The target is a DUF2384 domain-containing protein from Sphingomonas: MDTVIETKPQSRTRRFRANDAKRMEPNAMRRQAALAQSAWHHLRESGAAVTFINTHNVALGARPIDIAVASDEGLLRVLTELKTVATVQP

The starting binder is a nanobody, numbered sequentially along its chain: DVQLQESGGGSVQAGGSLTLSCTASGLTSNIFEVGWYRQAPGKERELIATIISDGSKAYKDSVQGRFIITRDNTGDNTKSTVTLQMNRLKPEDTAVYYCNTLQAFTGEDTWGQGTRVTVSS

Structure prediction before any mutation:
């Protein structure tokens, strides 16, 4: 993850709300695990899976990991694209 | 070879329910991932629900809360059944519904032939 996890803190009195935002949601963790497992099973090589997950994908418009962890809808979009990528590979 | 048999499609009035089943046979390893897709007339096939081997589920927003995907892991490792319980059906749910499976060991991706669901107002 090369994104700086830094929001503009409004003041020290709001720091706990910013820290809560840094913690990965349980559903986001679930979606990340689902993507990782699915990519591995579809692409059959861990290097290919890691590359897909972490590399900006033109069809999706962002990194698959960022889209998938954000929502169930995002995860389904990524899984759909993953099948397209897996089908093209010999 | 893996074979998928879909069933449970049919005609129903809006507000009704249907249960689709997808039975995979000829498995040589555990199924890792099952997806239900649908294709309405003139539209692209879309993934609407998925379940993976750790039990995690995900749903498209348009069916969230109305559709329930369930996997019945029997003791027979050569068969697996996945169901899609569809409640509070709407005319826009009219489509051909397909199941898709990915085997854990082989990475083999298998599609069913589809089962038609028609929801009339």

All structures and binding outcomes here come from computational prediction, not measurement.

## Variant 1: p.Ala104Tyr

Problem: Would you expect p.Ala104Tyr, in the binder's CDR3 loop, to destabilise the complex?

Solution: Yes, the complex is predicted to be far less stable than with the parent, the best design so far. Ala104 only grazes target His41, and with tyrosine the binder has no reliable placement. The large ring may lack room.

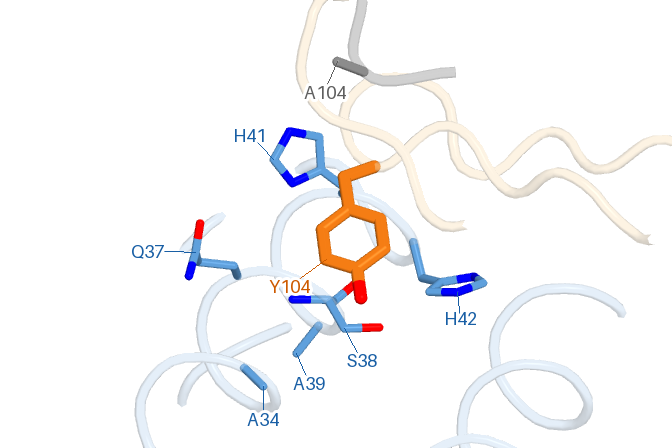
The p.Ala104Tyr variant is laid onto the parent's pose, with the old side chain gray, the new one orange and target residues, including Ser38, His41 and His42, blue. Dashes in these pictures mark polar contacts in a single prediction; some don't hold up in repeat predictions, and the text doesn't count them.

## Variant 2: p.Thr106Val

Problem: Would dropping p.Thr106Val, in CDR3, mean missing a better binder?

Solution: No, drop it; predicted binding declines sharply. Thr106 brushes target Arg44, while the variant finds no convincing position. Valine is similar in size but lacks the hydroxyl, so polarity may matter, though so faint a contact explains little.

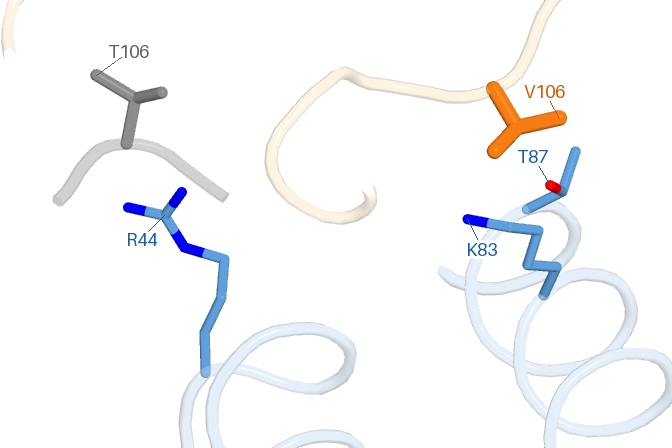
The p.Thr106Val variant is overlaid on the parent's pose beside target Arg44, Lys83 and Thr87.

## Variant 3: p.Ile52Thr

Problem: In what direction, if any, would p.Ile52Thr, in CDR2, move binding?

Solution: Steeply downward, in the prediction. Ile52 rests against target Ala34, and with threonine the binding arrangement becomes uncertain. A smaller, more polar side chain probably covers alanine's methyl group less well.

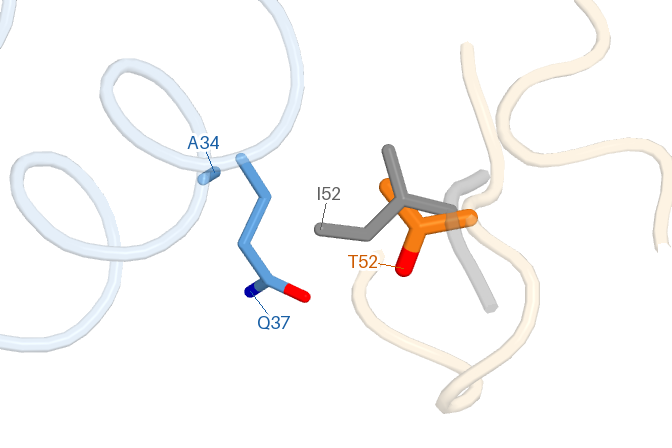
The p.Ile52Thr variant is overlaid on the parent's pose near target Ala34 and Gln37.

## Variant 4: p.Leu102Tyr

Problem: Should we expect p.Leu102Tyr, in CDR3, to leave binding intact, or change it?

Solution: Predicted binding changes, much for the worse. Leu102 nestles against target His41 and His42, whereas the variant has no dependable fit. Tyrosine's longer, rigid side chain may be the wrong shape for this spot.

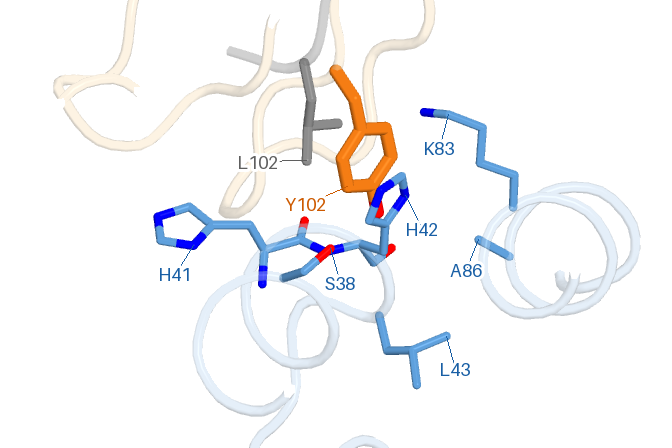
The p.Leu102Tyr variant is superimposed on the parent's pose by target His41, His42 and Lys83.

## Variant 5: p.Tyr59Leu

Problem: Could p.Tyr59Leu, in CDR2, give the binder a tighter hold?

Solution: Yes, a tighter hold is predicted, and this variant becomes the parent. Tyr59 skims target Asp72, Glu73 and Leu76; leucine skims only Asp72 and Leu76. Elsewhere, binder Trp111 comes to lie against target Lys83. The benefit may be indirect, since the local contacts hardly explain it.

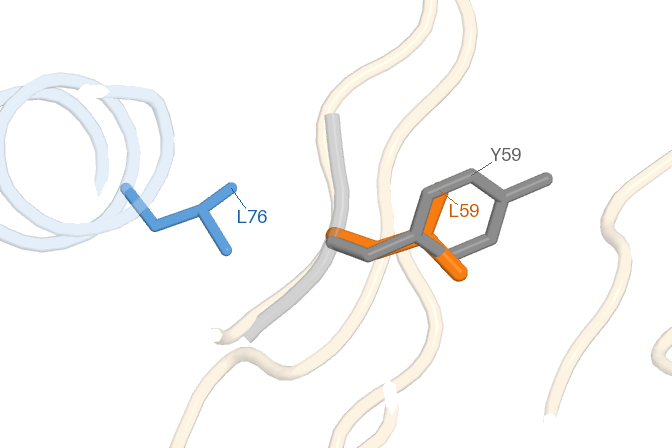
The p.Tyr59Leu replacement is shown with target Leu76.

## Variant 6: p.Asp54Asn

Problem: Would you expect p.Asp54Asn, in CDR2, to destabilise the complex?

Solution: Yes, the modelled complex is greatly destabilised. Asp54 forms a hydrogen bond with target Gln37, while asparagine touches Gln37 without that bond. The two side chains are nearly the same size, which suggests that the charged carboxylate is the better acceptor for glutamine's amide.

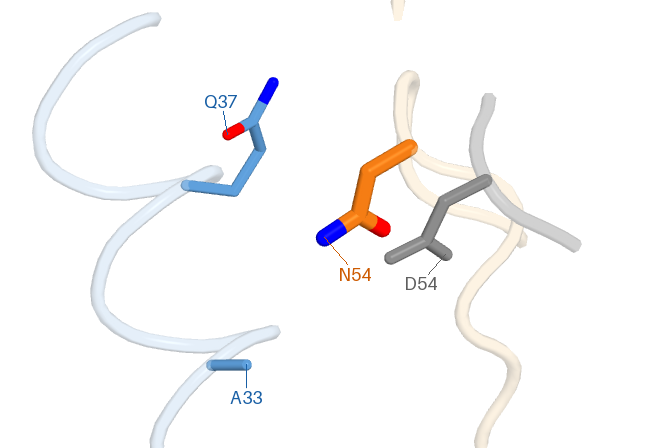
The p.Asp54Asn replacement appears beside target Ala33 and Gln37.

## Variant 7: p.Ala104Tyr

Problem: Now that the parent carries Leu59, would skipping p.Ala104Tyr mean missing a better binder?

Solution: No, predicted binding again falls heavily. In this parent, Ala104 makes a backbone hydrogen bond with target Arg44, and tyrosine leaves the binder without a trustworthy placement. Its bulk may push CDR3 out of position.

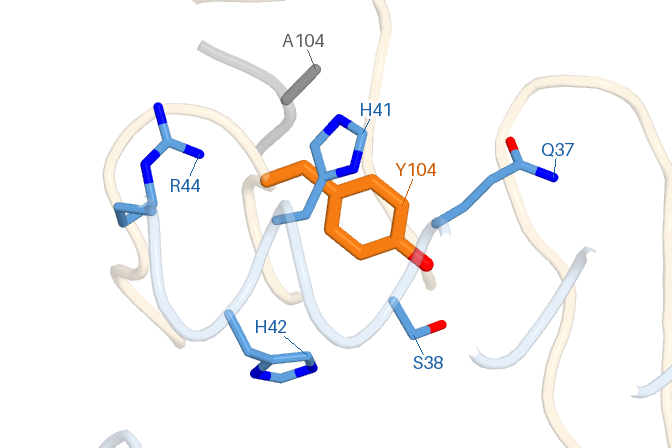
The p.Ala104Tyr variant is laid onto the parent's pose near target His41, His42 and Arg44.

## Variant 8: p.Leu59Ala

Problem: Which way, if any, would p.Leu59Ala, in CDR2, move binding?

Solution: Far downward, as computed. Leu59 only brushes target Asp72 and Leu76, yet alanine yields no well-defined complex. Those light contacts do not account for the loss; a larger side chain may support the binder's own structure.

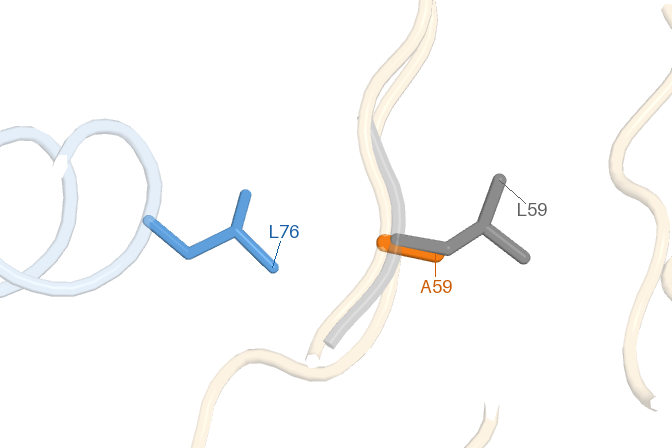
The p.Leu59Ala replacement is drawn with target Leu76.

## Variant 9: p.Asp109Glu

Problem: Should p.Asp109Glu, in CDR3, leave binding intact, or change it?

Solution: It changes predicted binding for the better, and Glu109 joins Leu59 in the parent. Both acids form a salt bridge with target Lys83, but glutamate's extra methylene may allow a more comfortable reach. Binder Ser56 also gains a hydrogen bond to target Arg30, while binder Trp111 loses its contact with Lys83.

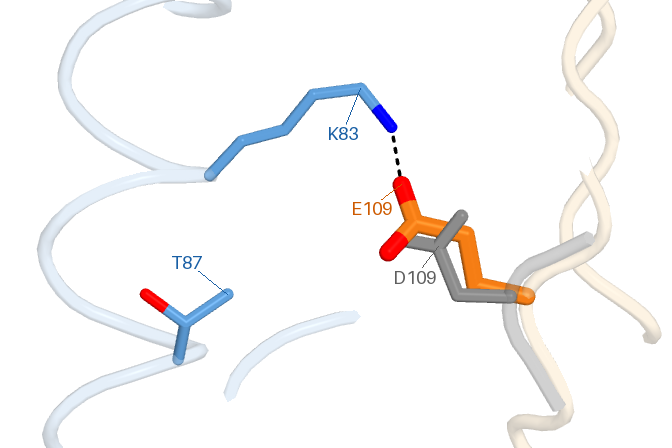
The p.Asp109Glu replacement is shown with target Lys83 and Thr87.

## Variant 10: p.Phe32His

Problem: Could p.Phe32His, in CDR1, tighten the binder's hold?

Solution: No, the expected hold is much looser. Phe32 lies across target Gln37, Ser38 and His41, whereas histidine keeps no lasting contact. The binder's Ser56 loses its hydrogen bond to target Arg30, although its Ala58 gains contact with target Leu75. The patch under Phe32 seems to prefer a larger, less polar ring.

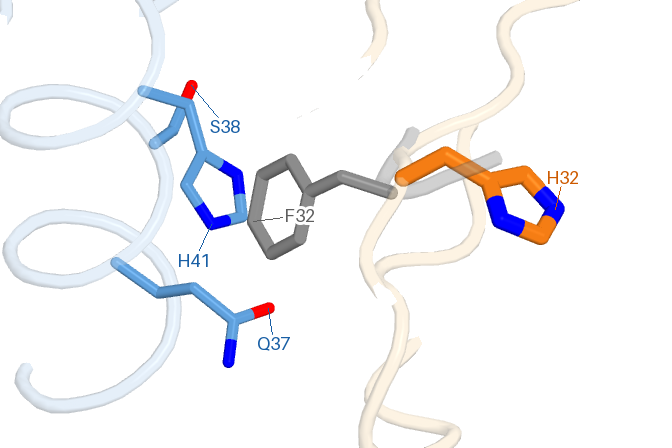
The p.Phe32His replacement appears with target Gln37, Ser38 and His41.

## Variant 11: p.Asn100Glu

Problem: Would you expect p.Asn100Glu, in CDR3, to destabilise the complex?

Solution: Yes, predicted stability drops. A hydrogen bond to target Lys83 becomes a salt bridge, but the hydrogen bond from binder Ser56 to target Arg30 disappears. Binder Glu109 already pairs with that lysine, so another acid may crowd like charges together.

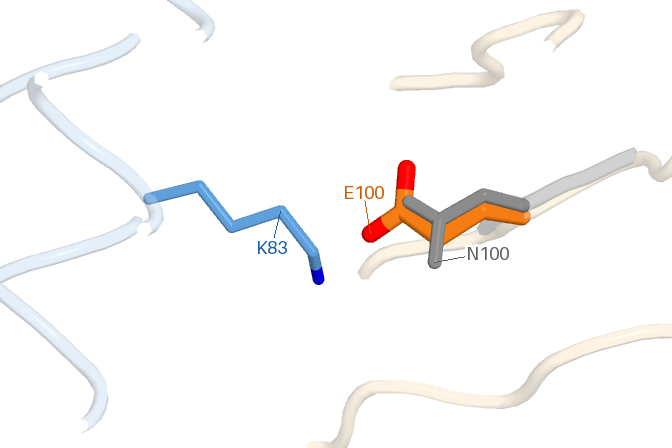
The p.Asn100Glu replacement is drawn beside target Lys83.

## Variant 12: p.Ile52Ser

Problem: Would leaving out p.Ile52Ser, in CDR2, cost us a better binder?

Solution: No, computed binding is far weaker. Ile52 sits against target Ala34, and serine gives no credible docking. As with threonine, the likely cause is lost hydrophobic bulk.

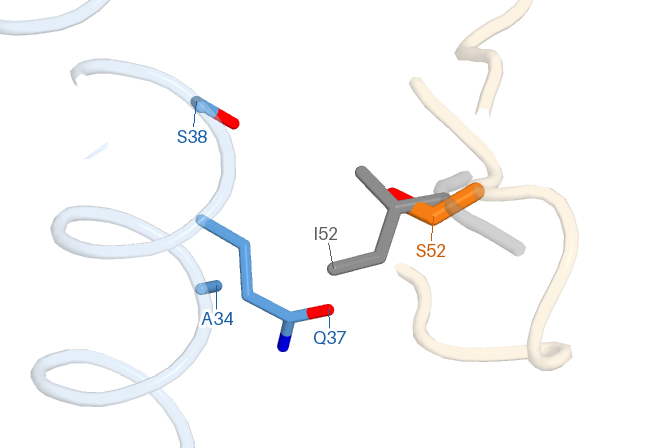
The p.Ile52Ser variant is overlaid on the parent's pose by target Ala34, Gln37 and Ser38.

## Variant 13: p.Glu109Gln

Problem: In what direction, if any, would p.Glu109Gln, in CDR3, move binding?

Solution: Sharply downward, by prediction. Glu109 forms a salt bridge with target Lys83, and with glutamine the binder's position is unresolved. Glutamine keeps the length but removes the charge, suggesting that reach alone is insufficient.

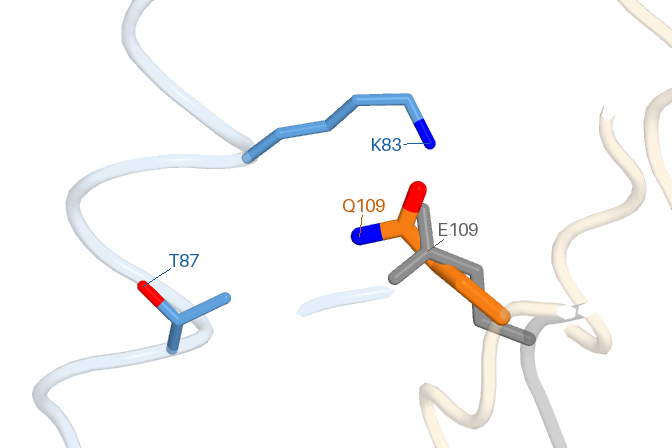
The p.Glu109Gln variant is laid onto the parent's pose beside target Lys83 and Thr87.

## Variant 14: p.Glu109Arg

Problem: Should we expect p.Glu109Arg, at the same site, to preserve binding, or change it?

Solution: Modelled binding changes greatly for the worse. The acid paired with target Lys83 gives way to a positive group, and no reliable complex emerges. Repulsion plausibly compounds the loss of the salt bridge.

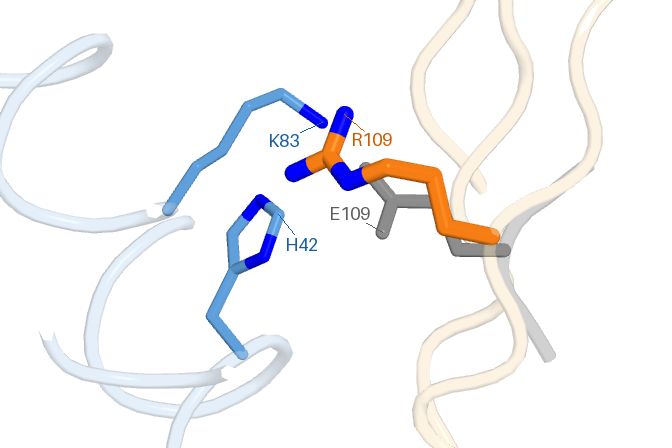
The p.Glu109Arg variant is superimposed on the parent's pose near target His42 and Lys83.

## Variant 15: p.Leu102Gln

Problem: Could p.Leu102Gln, in CDR3, give a tighter hold?

Solution: No, a far looser hold is predicted. Leucine lies against target His41 and His42, while the glutamine variant cannot be placed with confidence. Taken with the tyrosine result, this points to a preference for a compact, nonpolar side chain.

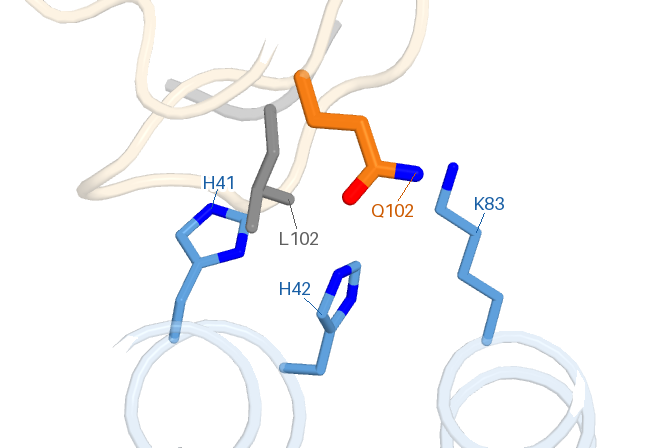
The p.Leu102Gln replacement is shown with target His41, His42 and Lys83.

## Variant 16: p.Phe105Tyr

Problem: Would you expect p.Phe105Tyr, in CDR3, to destabilise the complex?

Solution: No, predicted stability stays about the same, and the parent is retained. Both residues make a backbone hydrogen bond with target Arg44, so the added hydroxyl appears to contribute little.

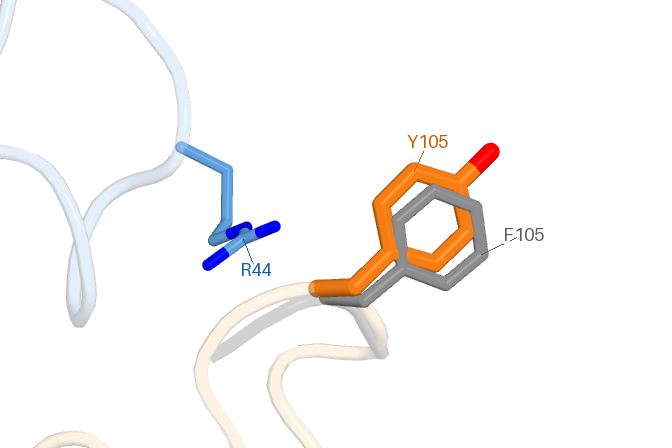
The p.Phe105Tyr replacement appears beside target Arg44.

## Variant 17: p.Phe105Gln

Problem: Would dropping p.Phe105Gln, at the same site, mean missing a better binder?

Solution: Yes, keep it; it is predicted to bind better, and Gln105 enters the parent. The backbone hydrogen bond with target Arg44 persists, so the contacts leave the gain unexplained. A flexible, polar side chain may suit this loop better than either aromatic ring.

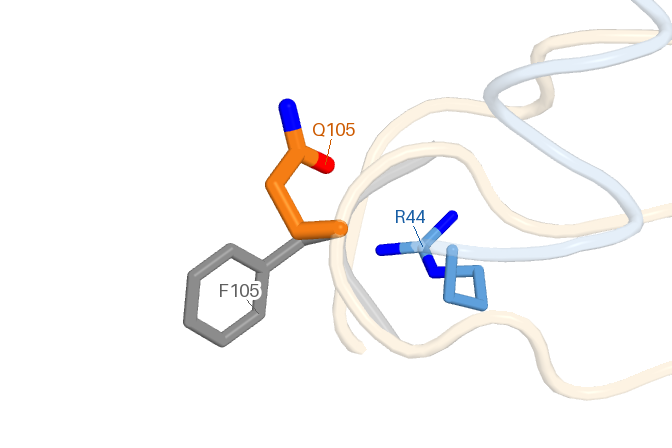
The p.Phe105Gln replacement is drawn with target Arg44.

## Variant 18: p.Leu59Tyr

Problem: Which way, if any, would p.Leu59Tyr, restoring the original CDR2 residue, move binding?

Solution: Neither way; predicted binding roughly stays put, and the parent keeps Leu59. Either residue makes a backbone hydrogen bond with target Asp72. Leucine's earlier advantage seems to depend on the surrounding sequence, which now includes Gln105 and Glu109.

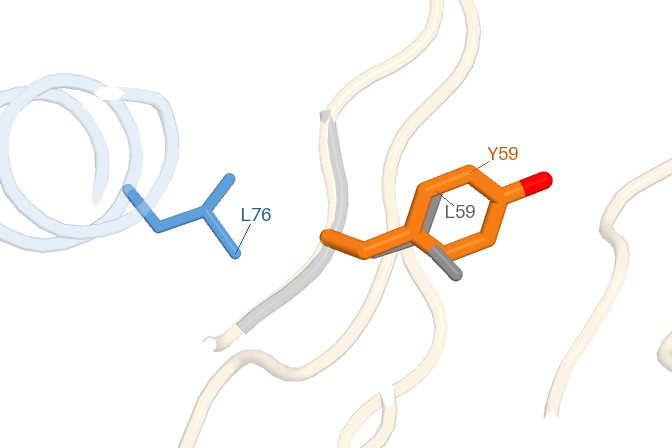
The p.Leu59Tyr replacement is shown beside target Leu76.

## Variant 19: p.Asp54Leu

Problem: Should p.Asp54Leu, in CDR2, leave binding intact, or change it?

Solution: It changes predicted binding very much for the worse, with no clear binding arrangement. Leucine's side chain cannot reproduce the hydrogen bond from Asp54 to target Gln37. Like the asparagine result, this suggests that the bond matters.

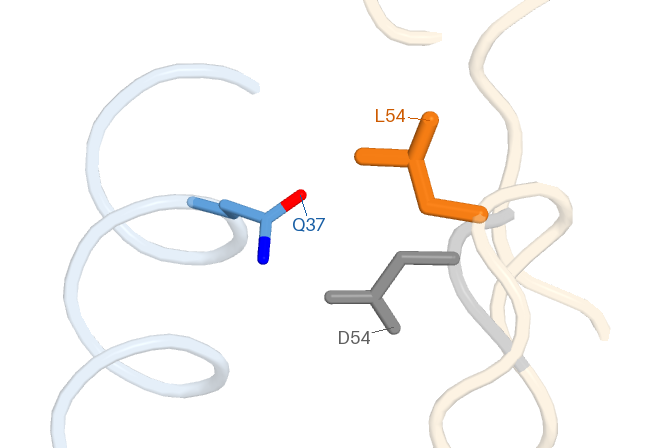
The p.Asp54Leu variant is overlaid on the parent's pose near target Gln37.

## What the target wants

The best design carries p.Tyr59Leu + p.Phe105Gln + p.Asp109Glu. It is predicted to bind far better than the starting nanobody, with a confidently modelled interface.

Its sequence is: DVQLQESGGGSVQAGGSLTLSCTASGLTSNIFEVGWYRQAPGKERELIATIISDGSKALKDSVQGRFIITRDNTGDNTKSTVTLQMNRLKPEDTAVYYCNTLQAQTGEETWGQGTRVTVSS

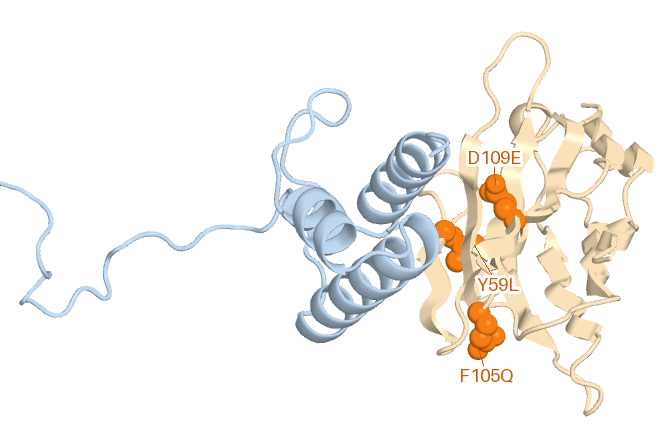
The whole final complex shows the target in pale blue and the binder in pale orange, with side chains that differ from the start as orange spheres.

On this mostly helical site, the predictions favor nonpolar packing from binder Phe32 against target Gln37, Ser38 and His41, from binder Ile52 against target Ala34, and from binder Leu102 against target His41 and His42. They also favor well-placed binder acids: Asp54 for target Gln37, and Glu109 for target Lys83, with binder Asn100 kept neutral.

Near target Arg44, the preferred binder loop has a small Ala104, a polar Gln105 and the original Thr106. Binder position 59 appears to need bulk, with leucine and tyrosine comparable in the final sequence.

Other modelled contacts remain untested by replacement. The binder's Glu33 hydrogen-bonds to target Ser38 and His42, its Ser56 and Lys57 to target Arg30, and its Lys60 and Asp61 engage target Glu73. Its Leu47, Thr50 and Ala58 gather around target Leu76, and its Tyr37 meets target Lys83.

In the binder, the predictions argue against smaller, polar residues at 32 or 52, tyrosine or glutamine at 102, tyrosine at 104, valine at 106 and alanine at 59. They also disfavor removing the negative charge at 54 or 109, or adding one at 100.